# Reading a Binder Interface, Edit by Edit

The surface to be covered belongs to a bacterial PhnB-like domain-containing protein. It combines a strand with backbone free to pair, greasy helical surface, and a loop carrying both charge and open backbone groups. The binder is a minibinder of 93 residues. Everything said here about binding, structures and outcomes alike, is computed rather than measured.

Target sequence: MTIKTTTHLNFRNQARDALDFYHSVFGGEPVLVSYKDAGAVQNPDEADQIMWGQVASDAGFSIMAYDVPSRLSYAPGEIPVFVSVRGDSADEISGYWDNCPKARP

Starting binder, the first parent: SKSNKKFNLKIILRLPYILKKGKIPLGLTLEWKDKNKEYTIEEVKKIIKDFVKRIEEKGFEASKLIIRTEDGKEKEFKLKEDAEEAIKWLEKQ

Modelled complex:
Amino acid sequence: MTIKTTTHLNFRNQARDALDFYHSVFGGEPVLVSYKDAGAVQNPDEADQIMWGQVASDAGFSIMAYDVPSRLSYAPGEIPVFVSVRGDSADEISGYWDNCPKARP
Amino acid sequence: SKSNKKFNLKIILRLPYILKKGKIPLGLTLEWKDKNKEYTIEEVKKIIKDFVKRIEEKGFEASKLIIRTEDGKEKEFKLKEDAEEAIKWLEKQ
């Protein structure tokens, strides 16, 4: 294998919540770098937004995300993406399901 | 006998998750399939019951069960809505 891929999802002021969700389901070590952390703040209102973040687990789950800054257009549509996790262990997949939060009422 | 027949399974669980700051831009599909693992009819029935309970506890929809017989028939069921239909279908195989 000569290359690896990791999906990078784009949000507007939601990347932290998305990464927290994936971390709650898959575990691992989250990395969250805000625009402030990176010294890359252009709009003070966005300083705490995520310039880059990742959730990666020992089982091989990996996803990246960031918050598109307000100077760039962002038009994701209604349901832009589903992340599919496929496995052959019933115990492992059931465990991820059990970690998921309840659907909103 | 019917108790000696074996089946393969695929289960697809879909979670539309609403982020607290907006509409849903985030979806998750969990899929379990083991092409080499065979289940008896009683094991399949238990798996159906267990997963229906798990789905009901979360309040989610749109989950699928796909059952394959030894002779290559394959049938898809909506796991929550069609659980009784799936069990009846199994008993005919």
């Amino acid at each position: 294998m000569t290359i690896k891929t990791t999906t990078h999802l784009n949000f507007r002021n939601q990347a932290r919540d998305a990464l927290d969700f994936y971390h709650s389901v898959f575990g691992g070590e989250p990395v969250l770098v805000s625009y402030k952390d990176a010294g890359a703040v252009q709009n003070p209102d966005e300083a705490d937004q995520i310039m880059w973040g990742q959730v990666a687990s020992d089982a091989g789950f990996s996803i990246m995300a960031y918050d598109v800054p307000s100077r760039l257009s962002y038009a994701p549509g209604e349901i832009p993406v589903f992340v599919s996790v496929r496995g052959d262990s019933a115990d492992e997949i059931s465990g991820y399901w059990d970690n998921c939060p309840k659907a909103r009422p | 006998s019917k108790s000696n027949k074996k089946f393969n399974l695929k289960i697809i669980l879909r979670l539309p998750y609403i982020l607290k700051k907006g509409k849903i831009p985030l979806g998750l599909t969990l899929e379990w399939k083991d092409k080499n693992k065979e289940y008896t009819i009683e094991e399949v029935k238990k798996i159906i019951k267990d997963f229906v309970k798990r789905i009901e506890e979360k309040g989610f929809e749109a989950s699928k069960l796909i059952i394959r017989t030894e002779d290559g028939k394959e049938k898809e069921f909506k796991l929550k809505e069609d659980a009784e239909e799936a069990i009846k279908w199994l008993e005919k195989q």

In the starting model, the binder's second strand (Gly27, Thr29, Glu31, Lys33) pairs backbone to backbone with the target's Val83, Val85 and Gly87. Its Leu26, Leu28 and Leu30 cover greasy target residues such as Phe21, Phe26 and Trp97. On the binder's first helix, Arg54 forms a salt bridge with the target's Asp98, while Lys58 reaches the backbone of Asp98 and Cys100.

Each step edits the current parent, the best design so far. Try answering each problem before reading its solution.

## Step 1: L19F and W32F

Problem: Leu19 sits in a binder loop and Trp32 on the second strand. Can L19F with W32F be regarded as beneficial for engagement of the target?

Solution: Yes, the pair is predicted to be beneficial, and both edits carry forward in a new parent. Leu19 covers the target's Phe11, Gln14, Asp17 and Ala18; Phe19 gives these up and only grazes Arg104. Phe32 keeps all of Trp32's neighbors: Asp88, Ser89, Ala90 and Ile93. A smaller aromatic ring may suit that spot, but the two edits cannot be separated.

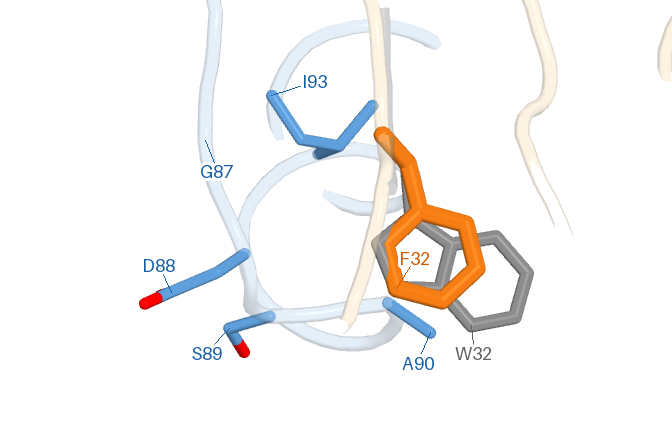
Close-up of W32F beside the target's Gly87, Asp88, Ser89, Ala90 and Ile93, with the old side chain gray, the new one orange and the target's residues blue. Here and below, any dashes link polar atoms that lie close in one sampled model; the discussion ignores those that don't recur across predictions.

## Step 2: R54E and I55L

Problem: Both residues are on the binder's first helix. What does R54E with I55L do to the strength of the complex?

Solution: It weakens it, by a large predicted margin, so the parent stays. In the parent, Arg54 lies against the target's Ser94 and Trp97, bonds to Trp97 through its backbone and forms a salt bridge with Asp98. Ile55 also touches Trp97. The variant's model settles on no dependable pose, so its new contacts cannot be read. A likely factor is charge: glutamate would put a negative group where arginine answers the negative Asp98.

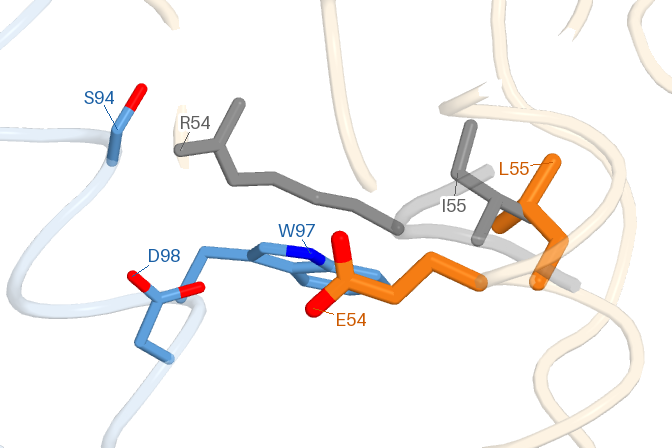
Close-up of R54E and I55L beside the target's Ser94, Trp97 and Asp98.

## Step 3: G27R and L28A

Problem: These neighbors begin the binder's second strand. Does the binder bind the target better with G27R and L28A?

Solution: No, far worse, according to the prediction, and the parent is unchanged. Gly27 pairs through its backbone with the target's Val81 and Val83, while Leu28 covers Phe21, Phe26 and Val83. Again the variant lacks a trustworthy pose. Alanine is probably too small to fill leucine's place among those greasy residues, though G27R may share the blame.

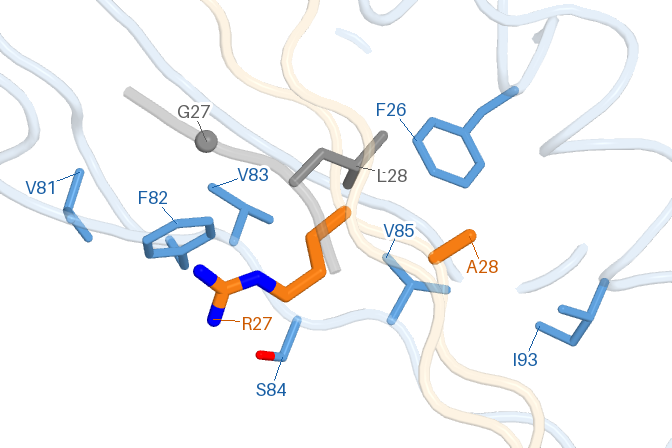
Close-up of G27R and L28A, with the variant laid onto the earlier design's pose, near the target's Phe26, Val81, Phe82, Val83, Ser84, Val85 and Ile93.

## Step 4: G22L, L26E and F32L

Problem: Two loop positions and one strand position change together. Would you keep the G22L, L26E, F32L variant or drop it?

Solution: Drop it; predicted binding suffers, and the parent stands. Leu26 touches the target's Phe11 and Tyr22, whereas Glu26 leaves both and rests on Val81. Leu32 keeps all of Phe32's neighbors, and Leu22 loses a faint touch on Arg104. Glutamate's charge seems a poor match for a greasy surface, but three edits share this result.

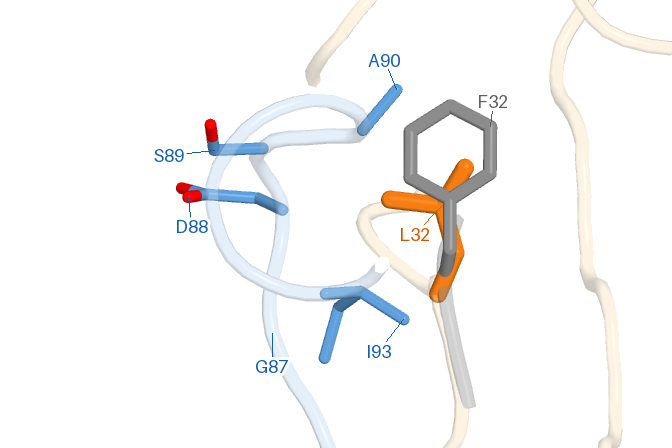
Close-up of F32L beside the target's Gly87, Asp88, Ser89, Ala90 and Ile93.

## Step 5: P25W, R54W, K58L and G59L

Problem: One loop residue changes along with three at or near the end of the first helix. Tighter or looser binding after P25W, R54W, K58L and G59L?

Solution: Looser, and by a wide predicted margin; the parent remains. Pro25 lies against the target's Phe11, Pro76 and Pro80, and Gly59 grazes Ala103. Lys58 does more: its side chain bonds to the backbone of Asp98 and Cys100, and its own backbone pairs with Ala103. No reliable pose emerges for the variant. Losing the positive charges of Arg54 and Lys58 near Asp98 plausibly hurts, although no single edit is isolated.

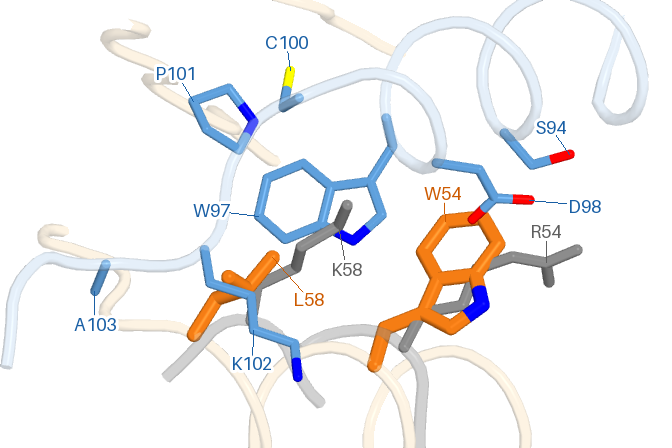
Close-up of R54W and K58L, with the variant laid onto the earlier design's pose, near the target's Ser94, Trp97, Asp98, Cys100, Pro101, Lys102 and Ala103.

## Step 6: L26E, L30M and I55V

Problem: A loop, a strand and a helix residue change. Would the L26E, L30M, I55V variant outcompete the parent for the target?

Solution: No, plausibly it would lose, with binding predicted far worse. The parent stays. Glu26 trades Phe11 and Tyr22 for slight touches on the target's Ile79 and Val81. Met30 keeps Tyr96 and Trp97 but loses Phe26 and Val85, and Val55 makes less of Trp97 than Ile55 does. The shared theme is probably thinner greasy contact.

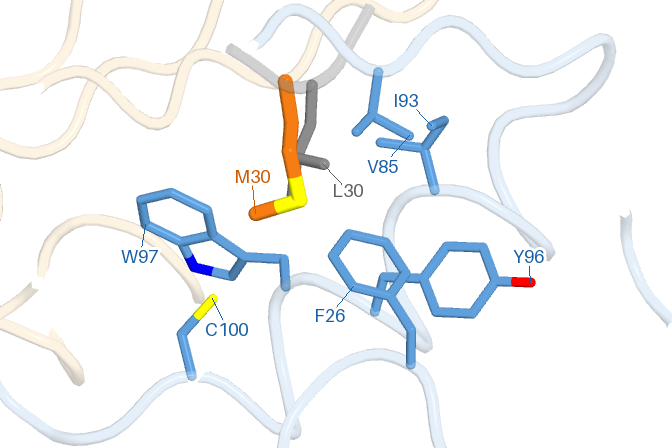
Close-up of L30M beside the target's Phe26, Val85, Ile93, Tyr96, Trp97 and Cys100.

## Step 7: I18M, F19Q, F32Q and F51L

Problem: Three aromatic residues and one isoleucine are replaced. Can I18M, F19Q, F32Q and F51L be regarded as beneficial for engagement of the target?

Solution: No, the set is predicted to be detrimental, and the parent holds. Gln32 keeps the target's Ser89 and Ala90 but loses Asp88 and Ile93. Leu51 drops Phe51's contact with Ser94, and Met18 keeps Phe21 but not Tyr22. Position 19 makes only light touches either way. Polar glutamine probably replaces the ring at position 32 poorly, but the edits come together.

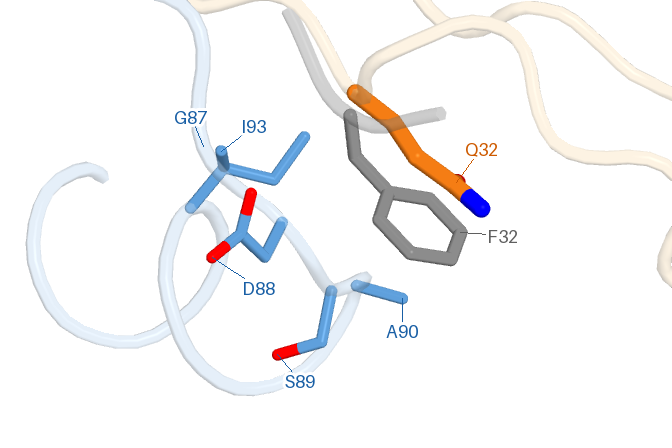
Close-up of F32Q beside the target's Gly87, Asp88, Ser89, Ala90 and Ile93.

## Step 8: K33D, D34N, V44A and K64R

Problem: Two edits fall at the end of the second strand and two lie away from the target. What does the set K33D, D34N, V44A and K64R do to the strength of the complex?

Solution: It strengthens it, by prediction, and all four edits enter the new parent. Asp33 keeps the backbone pairing with the target's Gly87. Asp34 only skims Asp88, whereas Asn34 lies against it and its side chain bonds to that residue's backbone. Positions 44 and 64 touch nothing on the target before or after. Replacing a negative side chain beside Asp88 with a neutral one likely helps, though the set is not dissected.

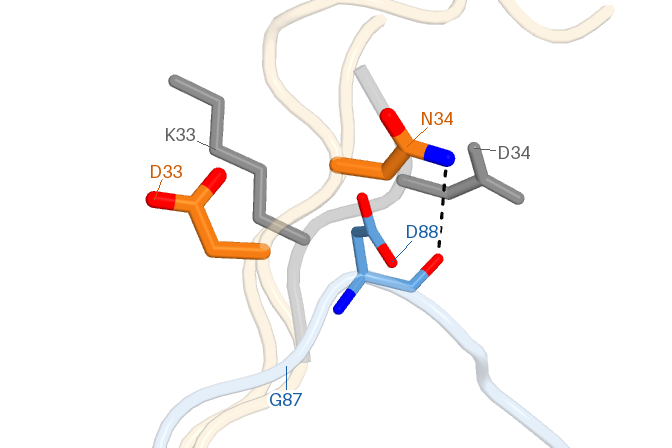
Close-up of K33D and D34N beside the target's Gly87 and Asp88.

## Step 9: L15S and P25S

Problem: Leu15 is on the binder's first strand, Pro25 in the loop before the second. Does the binder bind the target better with L15S and P25S?

Solution: No, about the same, as far as the model can tell; the parent keeps Leu15 and Pro25. Leu15 covers the target's Phe21 and Cys100, while Ser15 only brushes Trp97 and Cys100. Ser25 gains a backbone-to-backbone bond with Glu78. That gain may offset the lost greasy contact.

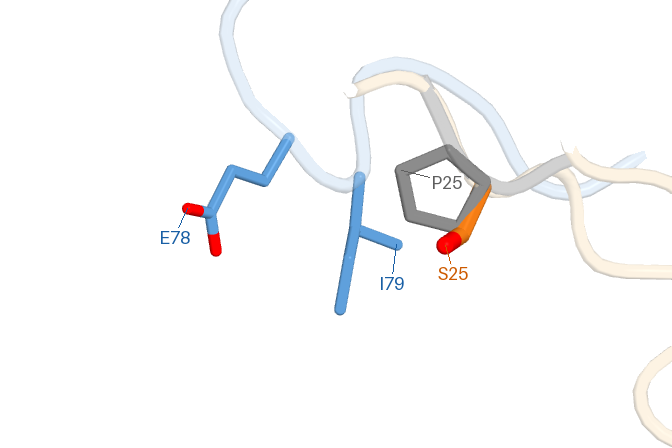
Close-up of P25S beside the target's Glu78 and Ile79.

## Step 10: K21R, F32L and R54V

Problem: One edit each falls in a loop, the second strand and the first helix. Would you keep the K21R, F32L, R54V variant or drop it?

Solution: Drop it; binding is predicted to suffer badly, and the parent stays. Val54 still touches the target's Trp97 and Asp98 but loses both the salt bridge and the backbone bond. Leu32 loses Ile93, and Arg21 loses a faint touch on Gln14. Valine has no charge with which to answer Asp98, a likely but not isolated cause.

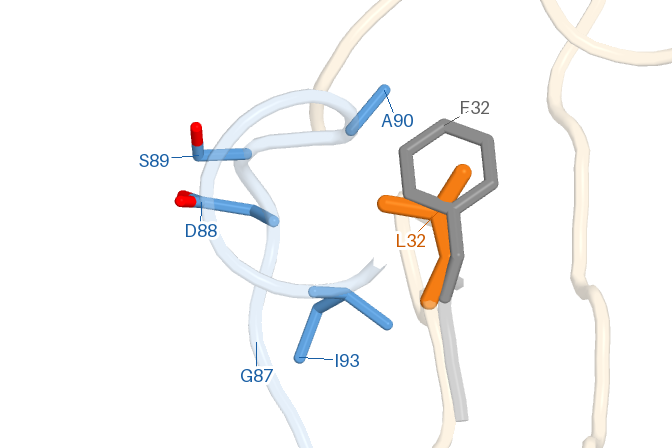
Close-up of F32L beside the target's Gly87, Asp88, Ser89, Ala90 and Ile93.

## Step 11: L15M and K58Y

Problem: One edit is on the first strand, the other on the helix. Tighter or looser binding after L15M and K58Y?

Solution: Looser, with a large predicted loss, so the parent is kept. Met15 makes no lasting contact with the target. Tyr58 still lies on Trp97 and Lys102 and bonds to Asp98, but the bonds to the backbone of Asp98 and Cys100 disappear, as does the backbone pairing with Ala103. Tyrosine lacks lysine's positive charge, which probably matters here; L15M may contribute too.

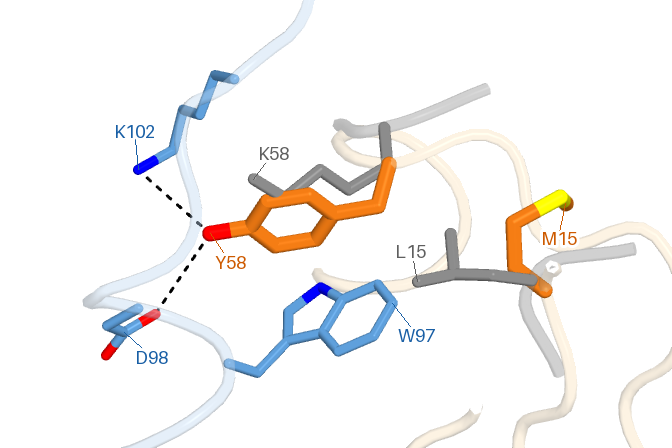
Close-up of L15M and K58Y, with the old binder laid onto the new pose, near the target's Trp97, Asp98 and Lys102.

## Step 12: L13R, K21L and P25L

Problem: A strand residue and two loop residues change. Would the L13R, K21L, P25L variant outcompete the parent for the target?

Solution: No, plausibly it would lose, since binding is predicted to be worse. The parent stays. Yet Leu21 gains the target's Phe11, Gln14, Asp17 and Ala18, Leu25 gains a backbone bond with Glu78, and Arg13 still lies on Trp97. Elsewhere, Arg14 loses Phe82 and Leu15 loses Cys100. The contacts do not clearly explain the result, a reminder that more contact need not mean a better score.

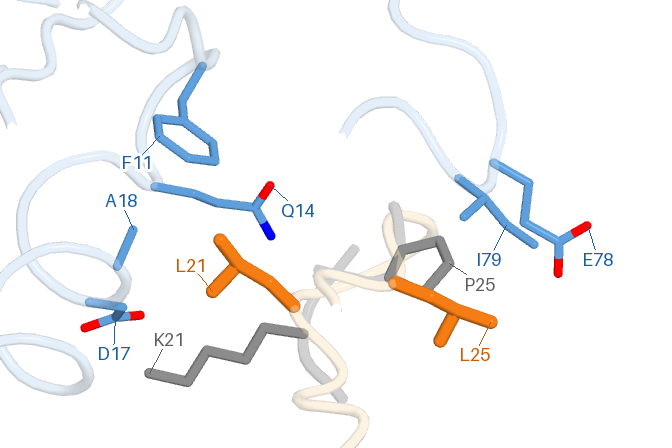
Close-up of K21L and P25L beside the target's Phe11, Gln14, Asp17, Ala18, Glu78 and Ile79.

## Step 13: F32Y and F51E

Problem: Two phenylalanines change, one on the strand and one on the helix. Can F32Y with F51E be regarded as beneficial for engagement of the target?

Solution: No, the pair is predicted to be detrimental, and the parent is retained. Tyr32 keeps the target's Asp88, Ser89 and Ala90 but loses Ile93. Glu51 loses both Ala90 and Ser94. A charged side chain probably cannot replace phenylalanine's greasy contact at position 51, though F32Y may also cost something.

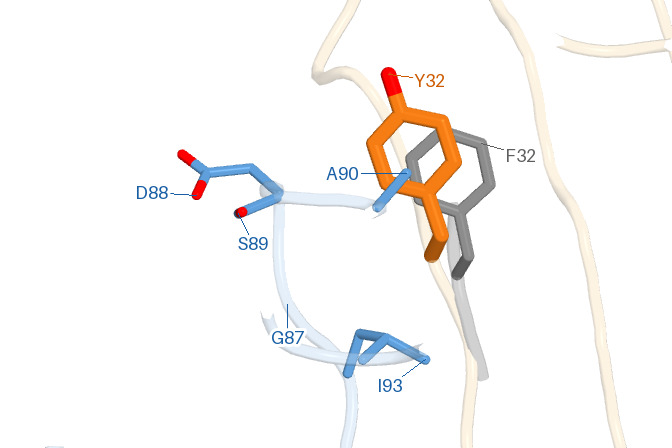
Close-up of F32Y beside the target's Gly87, Asp88, Ser89, Ala90 and Ile93.

## Step 14: I24P, E38K and K80P

Problem: All three residues lie in binder loops. What does the set I24P, E38K and K80P do to the strength of the complex?

Solution: It strengthens it, the prediction says, and all three edits join the new parent. Ile24 merely grazes the target's Gln14, while Pro24 covers Phe11, Gln14, Asp17 and Ala18, the patch Leu19 occupied at the start. Positions 38 and 80 touch nothing on the target in either design. The added nonpolar contact from proline is a reasonable explanation, but not an isolated one.

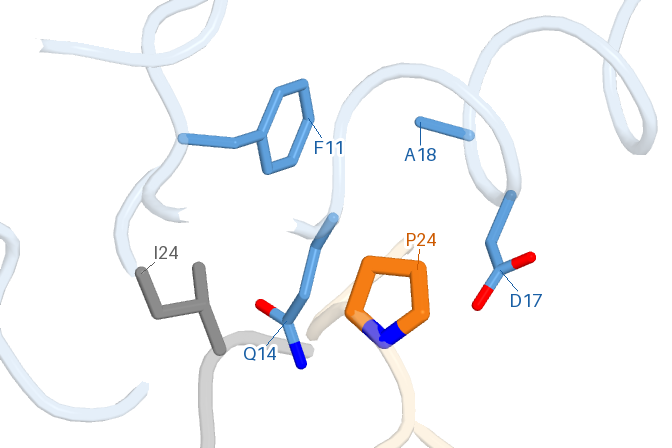
Close-up of I24P, with the old binder laid onto the new pose, near the target's Phe11, Gln14, Asp17 and Ala18.

## Step 15: L26M, L30Q and I55V

Problem: The same three positions as in step 6 receive a different combination. Does the binder bind the target better with L26M, L30Q and I55V?

Solution: No, far worse in the prediction, and the parent stays. Met26 keeps the target's Tyr22 but loses Phe11, Ala18 and Phe21. Gln30 loses Phe26 and Val85, though its side chain gains a bond to the backbone of Trp97. Position 55 barely changes. Polar glutamine likely fits poorly among greasy residues, even with its new bond.

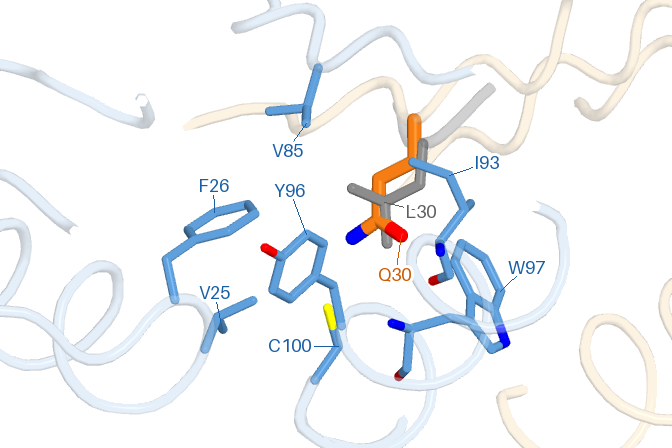
Close-up of L30Q beside the target's Val25, Phe26, Val85, Ile93, Tyr96, Trp97 and Cys100.

## Step 16: L15Y, T29H, D33Y and F51L

Problem: Three strand residues and one helix residue change. Would you keep the L15Y, T29H, D33Y, F51L variant or drop it?

Solution: Drop it; binding is expected to suffer, and the parent stands. Tyr15 gains the target's Trp97 and Pro101, and His29 gains Phe82. Backbone pairing survives at positions 29 and 33. Leu51, however, loses Phe51's contacts with Ala90 and Ser94. That loss of an aromatic ring may outweigh the gains, but the contacts do not settle it.

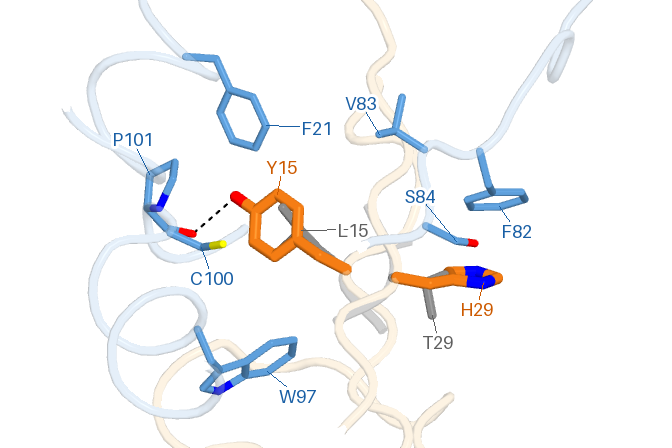
Close-up of L15Y and T29H beside the target's Phe21, Phe82, Val83, Ser84, Trp97, Cys100 and Pro101.

## Step 17: L13M, F32M, D33K and K58Y

Problem: Three strand residues and one helix residue change, with D33K restoring the starting lysine. Tighter or looser binding after L13M, F32M, D33K and K58Y?

Solution: Looser, by a large predicted margin, so the parent stays. In it, Leu13 lies on the target's Trp97, Phe32 covers Asp88 to Ala90 and Ile93, Asp33 pairs with Gly87, and Lys58 holds the loop backbone. The variant yields no pose firm enough to show what replaces these. Losing lysine's charge near Asp98 is a plausible contributor among four edits.

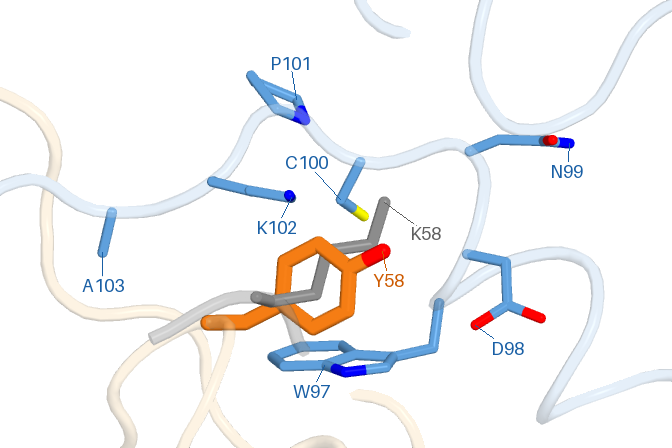
Close-up of K58Y beside the target's Trp97, Asp98, Asn99, Cys100, Pro101, Lys102 and Ala103.

## The final design

The parent from step 14 is the overall best, predicted to bind far better than the start. It carries L19F, W32F, K33D, D34N, V44A, K64R, I24P, E38K and K80P.

Final sequence: SKSNKKFNLKIILRLPYIFKKGKPPLGLTLEFDNKNKKYTIEEAKKIIKDFVKRIEEKGFEASRLIIRTEDGKEKEFKLPEDAEEAIKWLEKQ

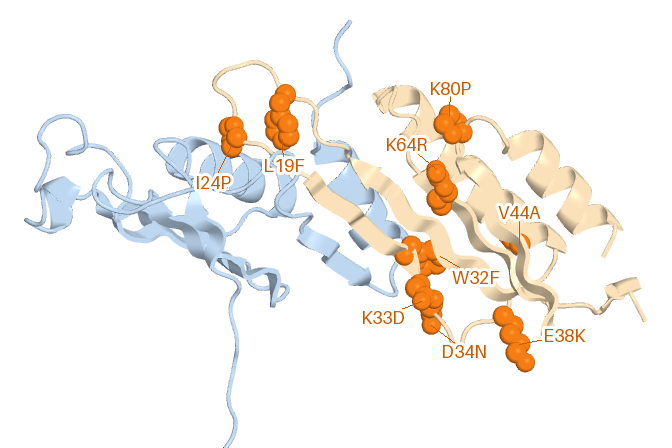
The whole final complex, with the target pale blue, the binder pale orange and the side chains that differ from the start shown as orange spheres.

## What this target wants from a binder

The predictions favor a second strand that pairs with the target's Val83, Val85 and Gly87, with leucines at 26, 28 and 30 facing its greasy residues. Every replacement tried at those three positions comes out worse, always alongside other edits.

They also favor positive charge on the helix near Asp98. Arg54 and Lys58 are the clearest cases: glutamate, tryptophan and valine at 54, and leucine and tyrosine at 58, all appear in variants predicted far worse.

Phenylalanine looks best at 32, where leucine, glutamine, tyrosine and methionine all sit in losing sets, and at 51, where leucine and glutamate do. Asn34 beside Asp88 and Pro24 against Phe11 and Ala18 arrive with predicted gains, though neither is tested alone. Positions 15 and 25 seem more forgiving, since serine at both leaves the prediction about level, but other replacements there accompany losses.

What to avoid, then, is charged or polar side chains against the greasy surface, negative charge at position 54 facing Asp98, and counting new contacts as proof of better binding.